# A helical minibinder against a probable molybdenum cofactor guanylyltransferase

The starting design is a 64-residue, three-helix minibinder that lays its second and third helices against a probable molybdenum cofactor guanylyltransferase from Methanosarcinaceae. Every structure and binding effect here is computed rather than measured.

Target sequence: MRESVIFNAGIVGTMPRSALILAGGKGKRFGYKEKALIEIEGTPVISRIINTLEPLVDEIIISLRDKHQYNLLARLTGELPTAFDEYEGVGPLAGILAGLKTASYEYIFVTACDMPFPDPKIVELLFSRSQGHDCALIKRKNGSYEPLCAVYRTCLLIPLIEKSMRDNRYFILSPVFEMNDMVEVDIAEIEKIDPSLACLQNINTLDDLRAVRNDFTGS

Starting binder: MRELNEEEKAKVEILTKKAIEAFERYYGRKASDAEKEELLSVMQEYYRKMGYEGVLEEIHRYFR

The predicted pose of the binder on its target:
Amino acid sequence: MRESVIFNAGIVGTMPRSALILAGGKGKRFGYKEKALIEIEGTPVISRIINTLEPLVDEIIISLRDKHQYNLLARLTGELPTAFDEYEGVGPLAGILAGLKTASYEYIFVTACDMPFPDPKIVELLFSRSQGHDCALIKRKNGSYEPLCAVYRTCLLIPLIEKSMRDNRYFILSPVFEMNDMVEVDIAEIEKIDPSLACLQNINTLDDLRAVRNDFTGS
Amino acid sequence: MRELNEEEKAKVEILTKKAIEAFERYYGRKASDAEKEELLSVMQEYYRKMGYEGVLEEIHRYFR
């Protein structure tokens, strides 16, 4: 990132920060070839996420399937570091692992292209709450977590993912639950910042996309 | 880790069947016996941590 941004937006921002954007997912449910290129109000989702994260972190890493996908996205990702999924058929853990191994800094915000509305205040909250701990995750009222809007300590998560993959444990939360010092951020704290919970909105189907586009036209 | 009662075991069995179905739909192949055993183990662990609805949400999120 830029050297003129020694202090991140966060209050404790003397520590450098990484972000990882998982872009390797296929858009089969949308009828698109690339989820990352889906546009909302004329802007590709990957560009929206990059633009939001750029002032908040010192490094953005893009996790991709392969070189072909890189060539399709290169105009939007520019010179950002990229990592390639080396384990076809494993799901998102392989993409996360590749990105973590590329990362330069101790804490990393992890997100995916199907979550196109990261919120700067919430990203900042997650980094702040993770400091000195293993990770910070949002916990919903029904007991579920959002692992793809979370901050992790990179060096601790890497070996846990490798172990999970060797053990045929494919859920993202499997290695995360083996981290000993997880900070749970109650969804109520997120609702105070953004009652709409837009940062937790997934776009995985055509119906999801239509709902998002209708909100823009109806607002 | 405490033993699940019969009602809880029945809920975990339902979740495991749902997880296997989602797994097989996502990967386009049958889960092996080892993969089914691991899915059962994960569903038991997740049930203890998140309860039935929390685990069901996680199945839907991961394999969607």
């Amino acid at each position: 990132m830029r050297e003129s941004v020694i202090f991140n937006a966060g209050i404790v921002g003397t520590m450098p920060r990484s972000a990882l954007i998982l872009a390797g997912g296929k858009g089969k449910r949308f009828g698109y070839k690339e989820k990352a290129l889906i546009e909302i109000e004329g802007t590709p989702v990957i560009s929206r996420i990059i633009n939001t994260l750029e002032p908040l972190v010192d490094e953005i890493i893009i996790s991709l399937r392969d070189k072909h996908q890189y060539n399709l996205l290169a105009r939007l990702t520019g010179e950002l570091p990229t990592a390639f999924d080396e384990y076809e058929g494993v799901g998102p853990l392989a993409g996360i692992l590749a990105g973590l191994k590329t990362a330069s800094y101790e804490y990393i915000f992890v997100t995916a292209c199907d979550m196109p509305f990261p919120d700067p205040k919430i990203v900042e909250l997650l980094f702040s709450r993770s400091q000195g701990h293993d990770c910070a995750l949002i916990k919903r009222k029904n007991g579920s977590y959002e692992p793809l809007c979370a901050v992790y300590r990179t060096c601790l998560l890497i070996p846990l993912i490798e172990k999970s993959m060797r053990d045929n444990r494919y859920f993202i939360l499997s290695p995360v639950f083996e981290m000993n010092d997880m900070v749970e951020v109650d969804i109520a704290e997120i609702e105070k910042i953004d009652p709409s919970l837009a940062c937790l909105q997934n776009i995985n189907t055509l119906d999801d996309l239509r709902a998002v586009r209708n909100d823009f036209t109806g607002s | 880790m405490r033993e699940l009662n019969e009602e809880e075991k029945a809920k975990v069995e339902i979740l495991t069947k749902k997880a296997i179905e989602a797994f097989e739909r996502y990967y386009g192949r049958k889960a092996s016996d080892a993969e089914k055993e691991e899915l059962l183990s994960v569903m038991q662990e997740y049930y203890r941590k998140m309860g039935y609805e929390g685990v069901l949400e996680e199945i839907h999120r991961y394999f969607r």

The binder gathers Leu39, Val42, Met43, Tyr46, Glu58, Tyr62 and Phe63 around a target loop residue, Phe171. On helix 2, Tyr46 and Met50 cover the target's Leu173 and Phe177, while Glu38 and Glu45 pair with its Arg169. Near the binder's C-terminus, Arg61 and Arg64 form salt bridges to target Glu146 and Asp114, respectively.

Each step makes one or more replacements in the parent, meaning the best design so far, and is judged against it.

## The charged flanks

Step 1 combines Y26F, E38R and R61S, and predicted binding strength seems lower than the parent's. The variant cannot be placed reliably, so only the old contacts guide us. E38R puts a positive charge where the binder had paired with target Arg169, and R61S removes the partner of target Glu146. Repulsion is plausible, but no replacement is isolated.

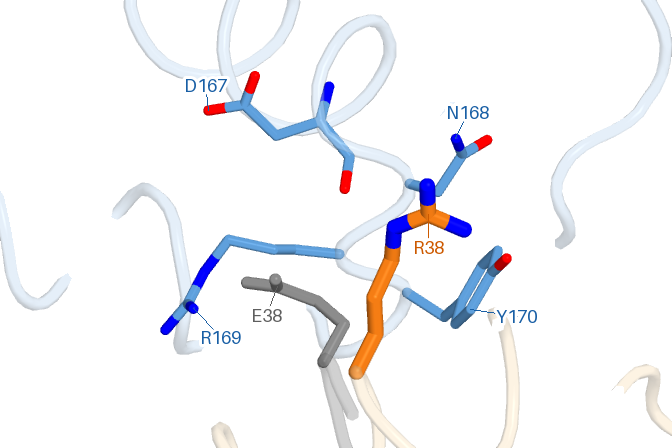
E38R beside target Arg169 and Tyr170, with the old side chain gray, the new one orange and target residues blue. These views use one predicted model apiece and draw its polar contacts as dashes; a bond that most other predictions lack is treated as absent in the text.

For step 2, with E38N, V42A and R61S, the computed verdict is neutral, and the parent stays. Binder Asn38 trades the salt bridge for a hydrogen bond to the backbone of target Asp167, Ala42 only grazes target Arg169, and Ser61 finds no lasting partner. Binder Arg64 takes over the pairing with target Glu146, which may cushion those losses.

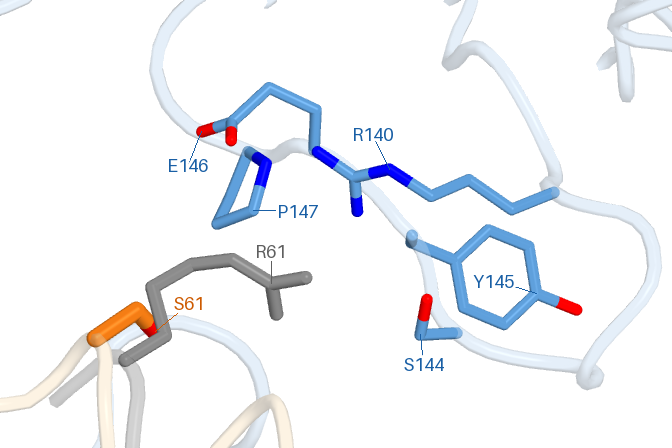
R61S with target Arg140, Tyr145, Glu146 and Pro147.

Step 3, R64K, gives predicted parity in affinity and is not kept. Lysine preserves the charge but holds neither the salt bridge to target Asp114 nor the contact with target Asn204. Meanwhile, binder Tyr27 gains a hydrogen bond to the backbone of target Gly89. Either that compensates or the terminal residue contributes little.

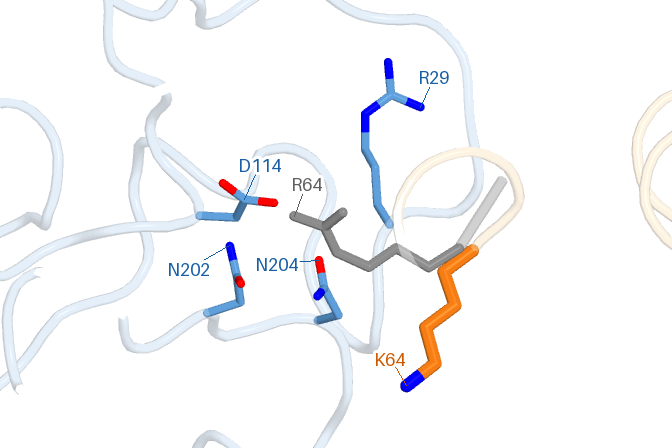
R64K with target Asp114, Asn202 and Asn204.

With V42H installed in step 4, the design is expected to be an equivalent binder, so valine stays. Valine touches both Arg169 and Phe171 of the target, whereas histidine keeps only the arginine. Binder Glu38 and Leu39 also lose their holds on those residues, perhaps offset by a new hydrogen bond from the backbone of binder Tyr26 to target Lys28.

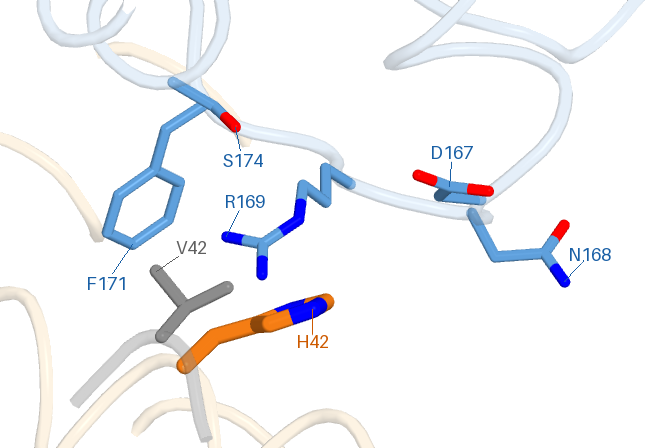
V42H with target Arg169, Phe171 and Ser174.

## Around target Leu173

Step 5 makes M50K, and modelled binding strength is far lower than the parent's. Methionine lies among target Gly143, Tyr145, Leu173 and Phe177. Lysine has similar reach, but would probably bring a charge into a largely nonpolar hollow, where shedding water is costly. There is no trustworthy pose to confirm this.

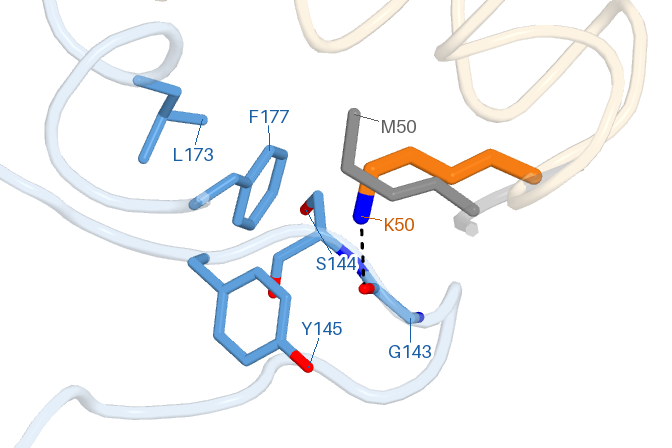
M50K among target Gly143, Tyr145, Leu173 and Phe177.

Looking at E58M in step 6, the predicted verdict is favorable, and this variant becomes the parent. Glutamate had pressed against target Phe171 and Leu173 without a salt bridge. Methionine keeps the Phe171 contact, and the likely benefit is removing an unpaired charge from a greasy surface. Binder Arg61 also settles against target Arg140 and gains a hydrogen bond to target Asn202.

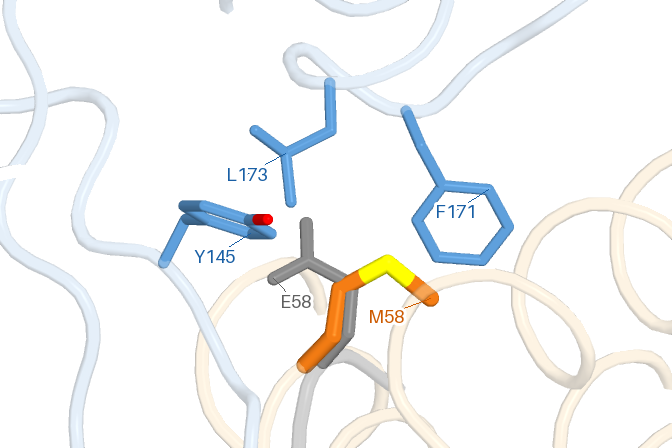
E58M with target Tyr145, Phe171 and Leu173.

## The binder's C-terminal end

Step 7, R61E, brings a predicted loss of affinity. Glutamate keeps the hydrogen bond to target Asn202, but the salt bridge to target Glu146 becomes a close approach of negative charges. Although target Arg140 is also in this region, Glu146 appears to set the charge preference.

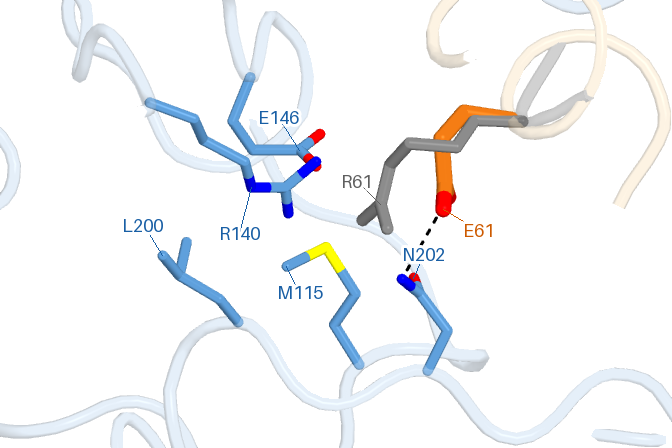
R61E with target Arg140, Glu146 and Asn202.

With Y27Q, E38F and R64H installed in step 8, the design is expected to be an inferior binder. Binder Gln27 lets go of target Gly89 and Val90, Phe38 rests on target Arg169 without pairing with its charge, and His64 leaves target Asp114 for target Arg29. Binder Glu45 also loses its salt bridge, and Met43 its contact with target Phe171. The damage is too dispersed to assign to one replacement.

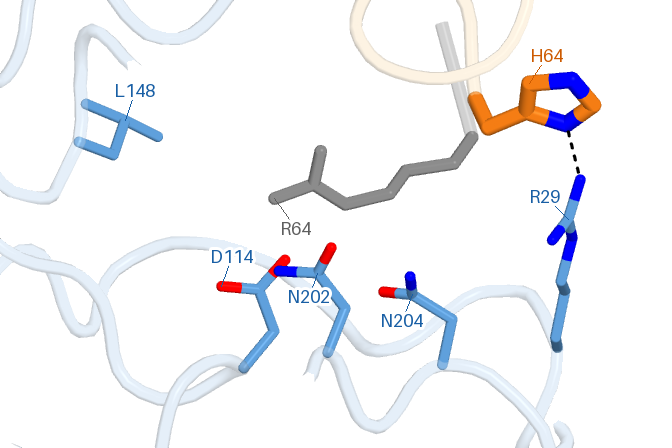
R64H with target Arg29, Asp114 and Asn204.

Step 9 combines F23Y, K49A and R61Y, and computed binding strength falls far below the parent's. In the parent, these binder positions meet target Tyr170, Phe177 and Glu146, respectively. Alanine would give up packing and tyrosine at 61 a salt bridge, but with no dependable model of the complex their shares remain unknown.

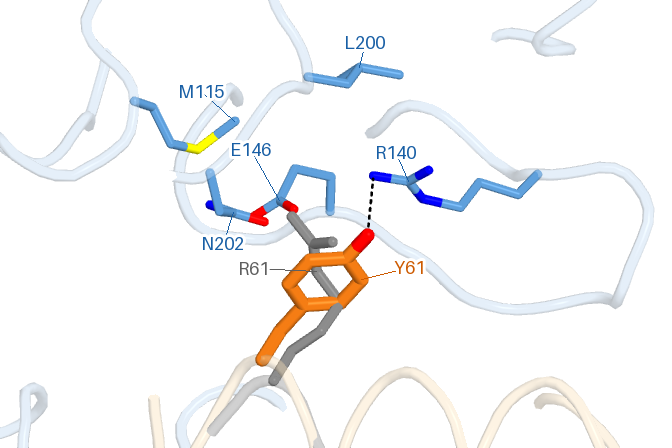
R61Y with target Met115, Arg140, Glu146 and Asn202.

For Y62W in step 10, the modelled verdict is neutral, and tyrosine stays. Tryptophan lies against target Phe171 as tyrosine does, but binder Met58 and Phe63 lose touch with that ring. Binder Tyr46 gains a hydrogen bond to the target backbone while Tyr27 loses one. The larger ring seems merely to redistribute contacts.

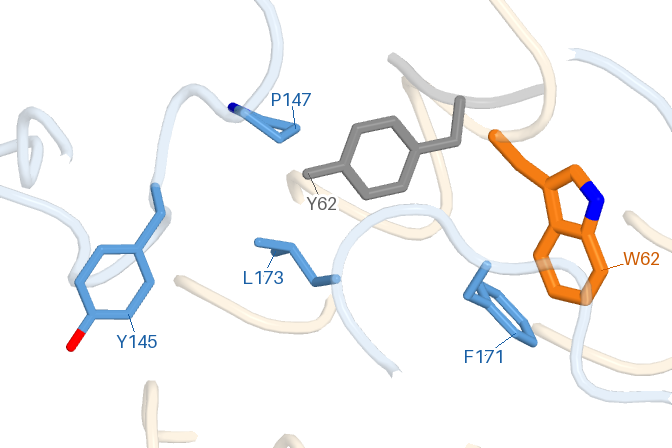
Y62W with target Pro147, Phe171 and Leu173.

## Helix 2 across target Phe171 and Phe177

Step 11, K49T, gives a predicted drop in affinity. Both side chains touch target Phe177, but binder Met58 shifts from target Phe171 toward Ser144 and Pro147. That shift may matter. Threonine is also shorter, uncharged and less comfortable in a helix, so it may cover the Phe177 ring less well.

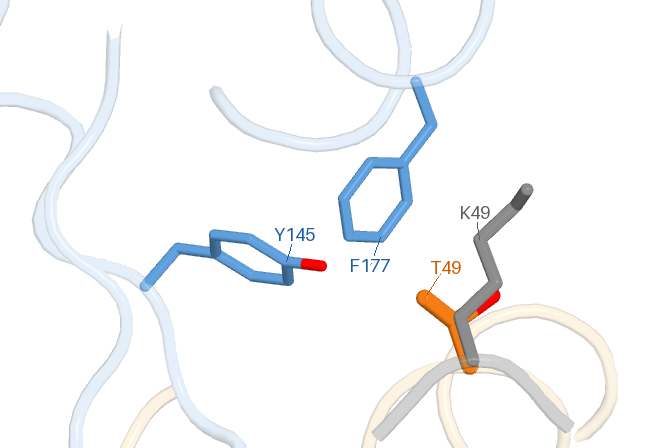
K49T with target Tyr145 and Phe177.

With M43V installed in step 12, the design is predicted to be a far inferior binder, and its placement becomes uncertain. Methionine reaches target Phe171 with a long, flexible side chain. Short, branched valine probably cannot span that distance and may disturb the binder's own packing.

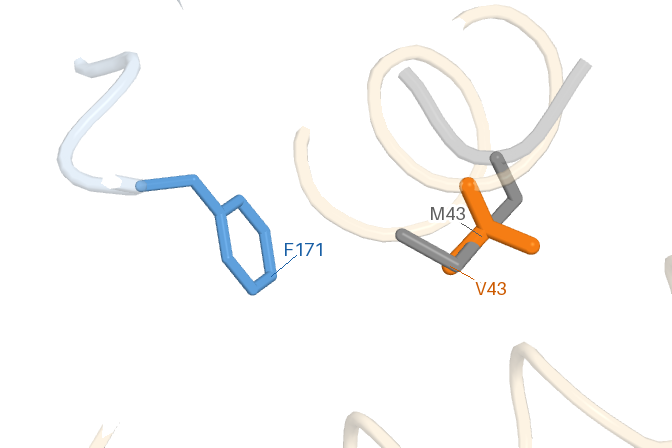
M43V beside target Phe171.

Step 13 brings E38S, Y46R and R61F, and predicted binding strength is again far lower than the parent's. No convincing pose emerges. The replacements remove the charged partners of target Arg169 and Glu146, and put arginine where tyrosine had covered target Phe171, Leu173 and Phe177. Any of these could contribute.

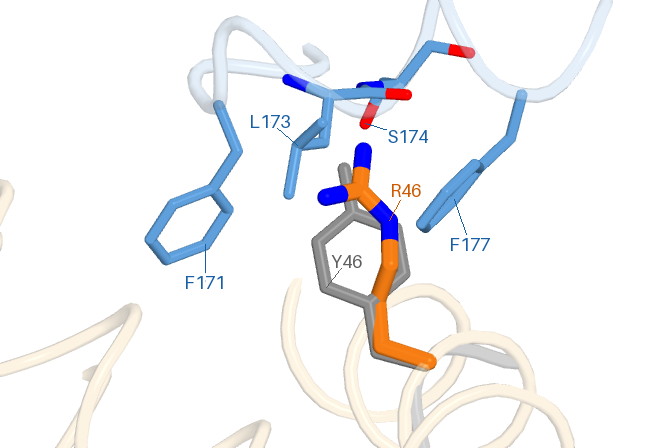
Y46R, with the variant laid onto the earlier design's pose, beside target Phe171, Leu173, Ser174 and Phe177.

Looking at E45W in step 14, the computed verdict is strongly unfavorable. Glutamate forms a salt bridge with target Arg169, which tryptophan cannot do. The bulky indole may also crowd the interface, though the variant's position is too uncertain to separate charge from size.

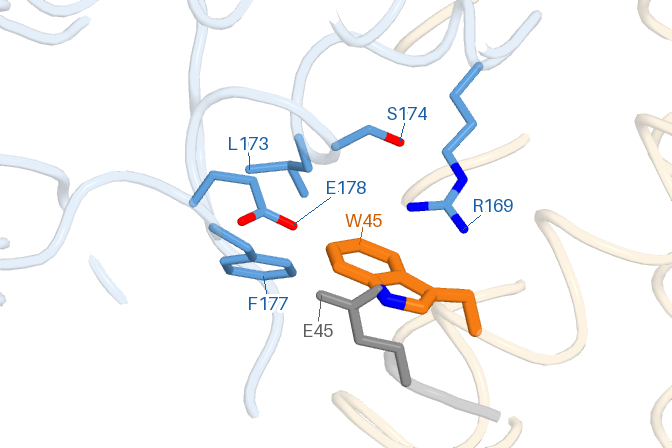
E45W with target Arg169, Ser174, Phe177 and Glu178.

Step 15, Y46F, yields a large predicted gain in affinity and joins E58M in the parent. The ring still sits against target Phe171, Leu173, Ser174 and Phe177, but the hydrogen bonds to the side chain and backbone of Ser174 disappear. Binder Tyr26 also picks up a contact with target Gly91. A sheltered hydroxyl must repay the cost of leaving water, and presumably these hydrogen bonds do not. Phenylalanine offers similar packing without that expense.

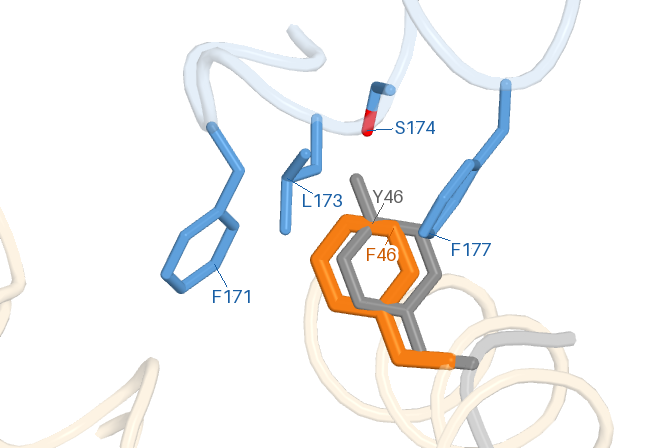
Y46F among target Phe171, Leu173, Ser174 and Phe177.

With K49E installed in step 16, the design is expected to be a poorer binder. Glutamate still touches target Phe177, so the contacts do not explain the result. Taken with K49T, it suggests a preference for lysine's length or positive charge beside the aromatic ring.

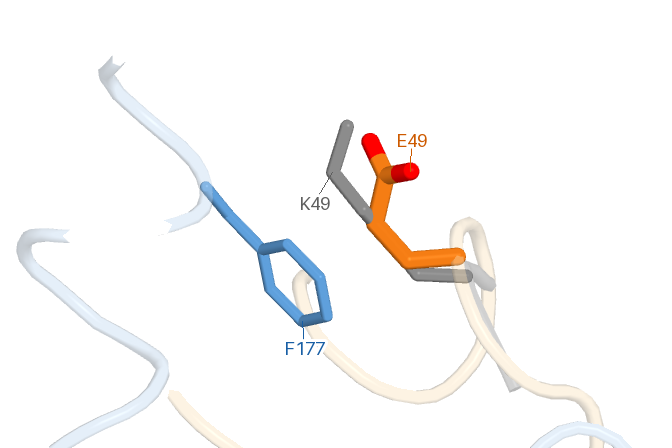
K49E beside target Phe177.

## Where helices 2 and 3 meet the target

Step 17 combines F46V, F63M and R64A, and modelled binding strength seems lower than the parent's. Binder Val46 retains target Phe171 and Phe177 but no longer reaches Leu173 or Ser174. Binder position 63 moves from target Tyr170 to Phe171, and Ala64 gives up the bridge to target Asp114. Binder Met50 and Met58 gain some packing. Thinner coverage at 46 is a reasonable suspect, though it is not tested alone.

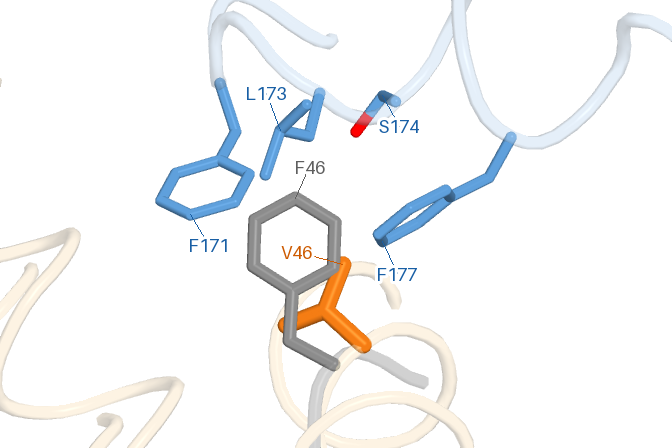
F46V among target Phe171, Leu173, Ser174 and Phe177.

For step 18, with V42T, M58Q and Y62H, the predicted verdict is favorable, and all three are kept. Binder Gln58 leaves target Phe171, stays against Leu173, and forms hydrogen bonds to target Ser144 and the backbone of Tyr145. Binder Thr42 keeps target Phe171 while releasing Arg169, and His62 touches target Tyr170 as well as Phe171. The backbone of binder Gly54 also bonds to target Ser144, while helix 1 sheds some contact. Glutamine plausibly satisfies polar groups without restoring glutamate's charge, but the credit belongs to the set.

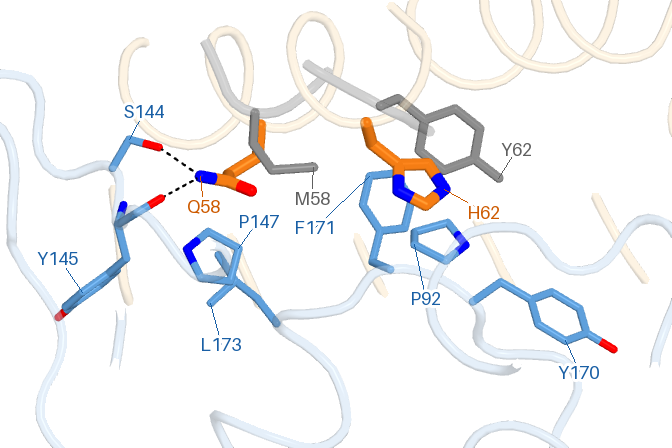
Y62H and M58Q with target Ser144, Tyr145, Tyr170, Phe171 and Leu173.

## The whole interface

The best design comes from step 18. It carries V42T, Y46F, E58Q and Y62H relative to the start, and is predicted to bind far better, with a confidently modelled interface.

Final binder: MRELNEEEKAKVEILTKKAIEAFERYYGRKASDAEKEELLSTMQEFYRKMGYEGVLEQIHRHFR

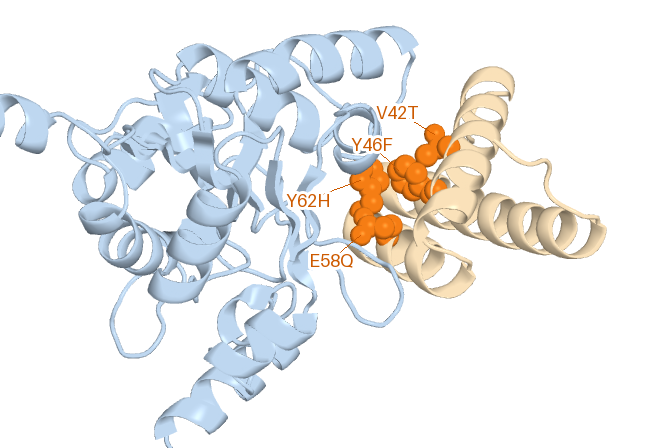
The final complex, with the target pale blue, the binder pale orange and side chains that differ from the start as orange spheres.

The predictions favor a nonpolar center over target Phe171, Leu173 and Phe177. On the binder, that means phenylalanine rather than tyrosine at 46 and long hydrophobic side chains at 43 and 50. Position 58 does better uncharged, as methionine or as glutamine accompanied by Thr42 and His62.

Around that center, they favor binder Glu45 facing target Arg169, binder Arg61 facing target Glu146, and binder Lys49 lying against target Phe177. Binder positions 42, 62 and 64 are more forgiving, and the charges at 38 and 61 can be spared in one combination where Arg64 takes over Glu146. The changes to avoid for predicted binding are a positive charge at 50, a short branched residue at 43 or 49, an acid at 49 or 61, and a bulky aromatic in place of Glu45.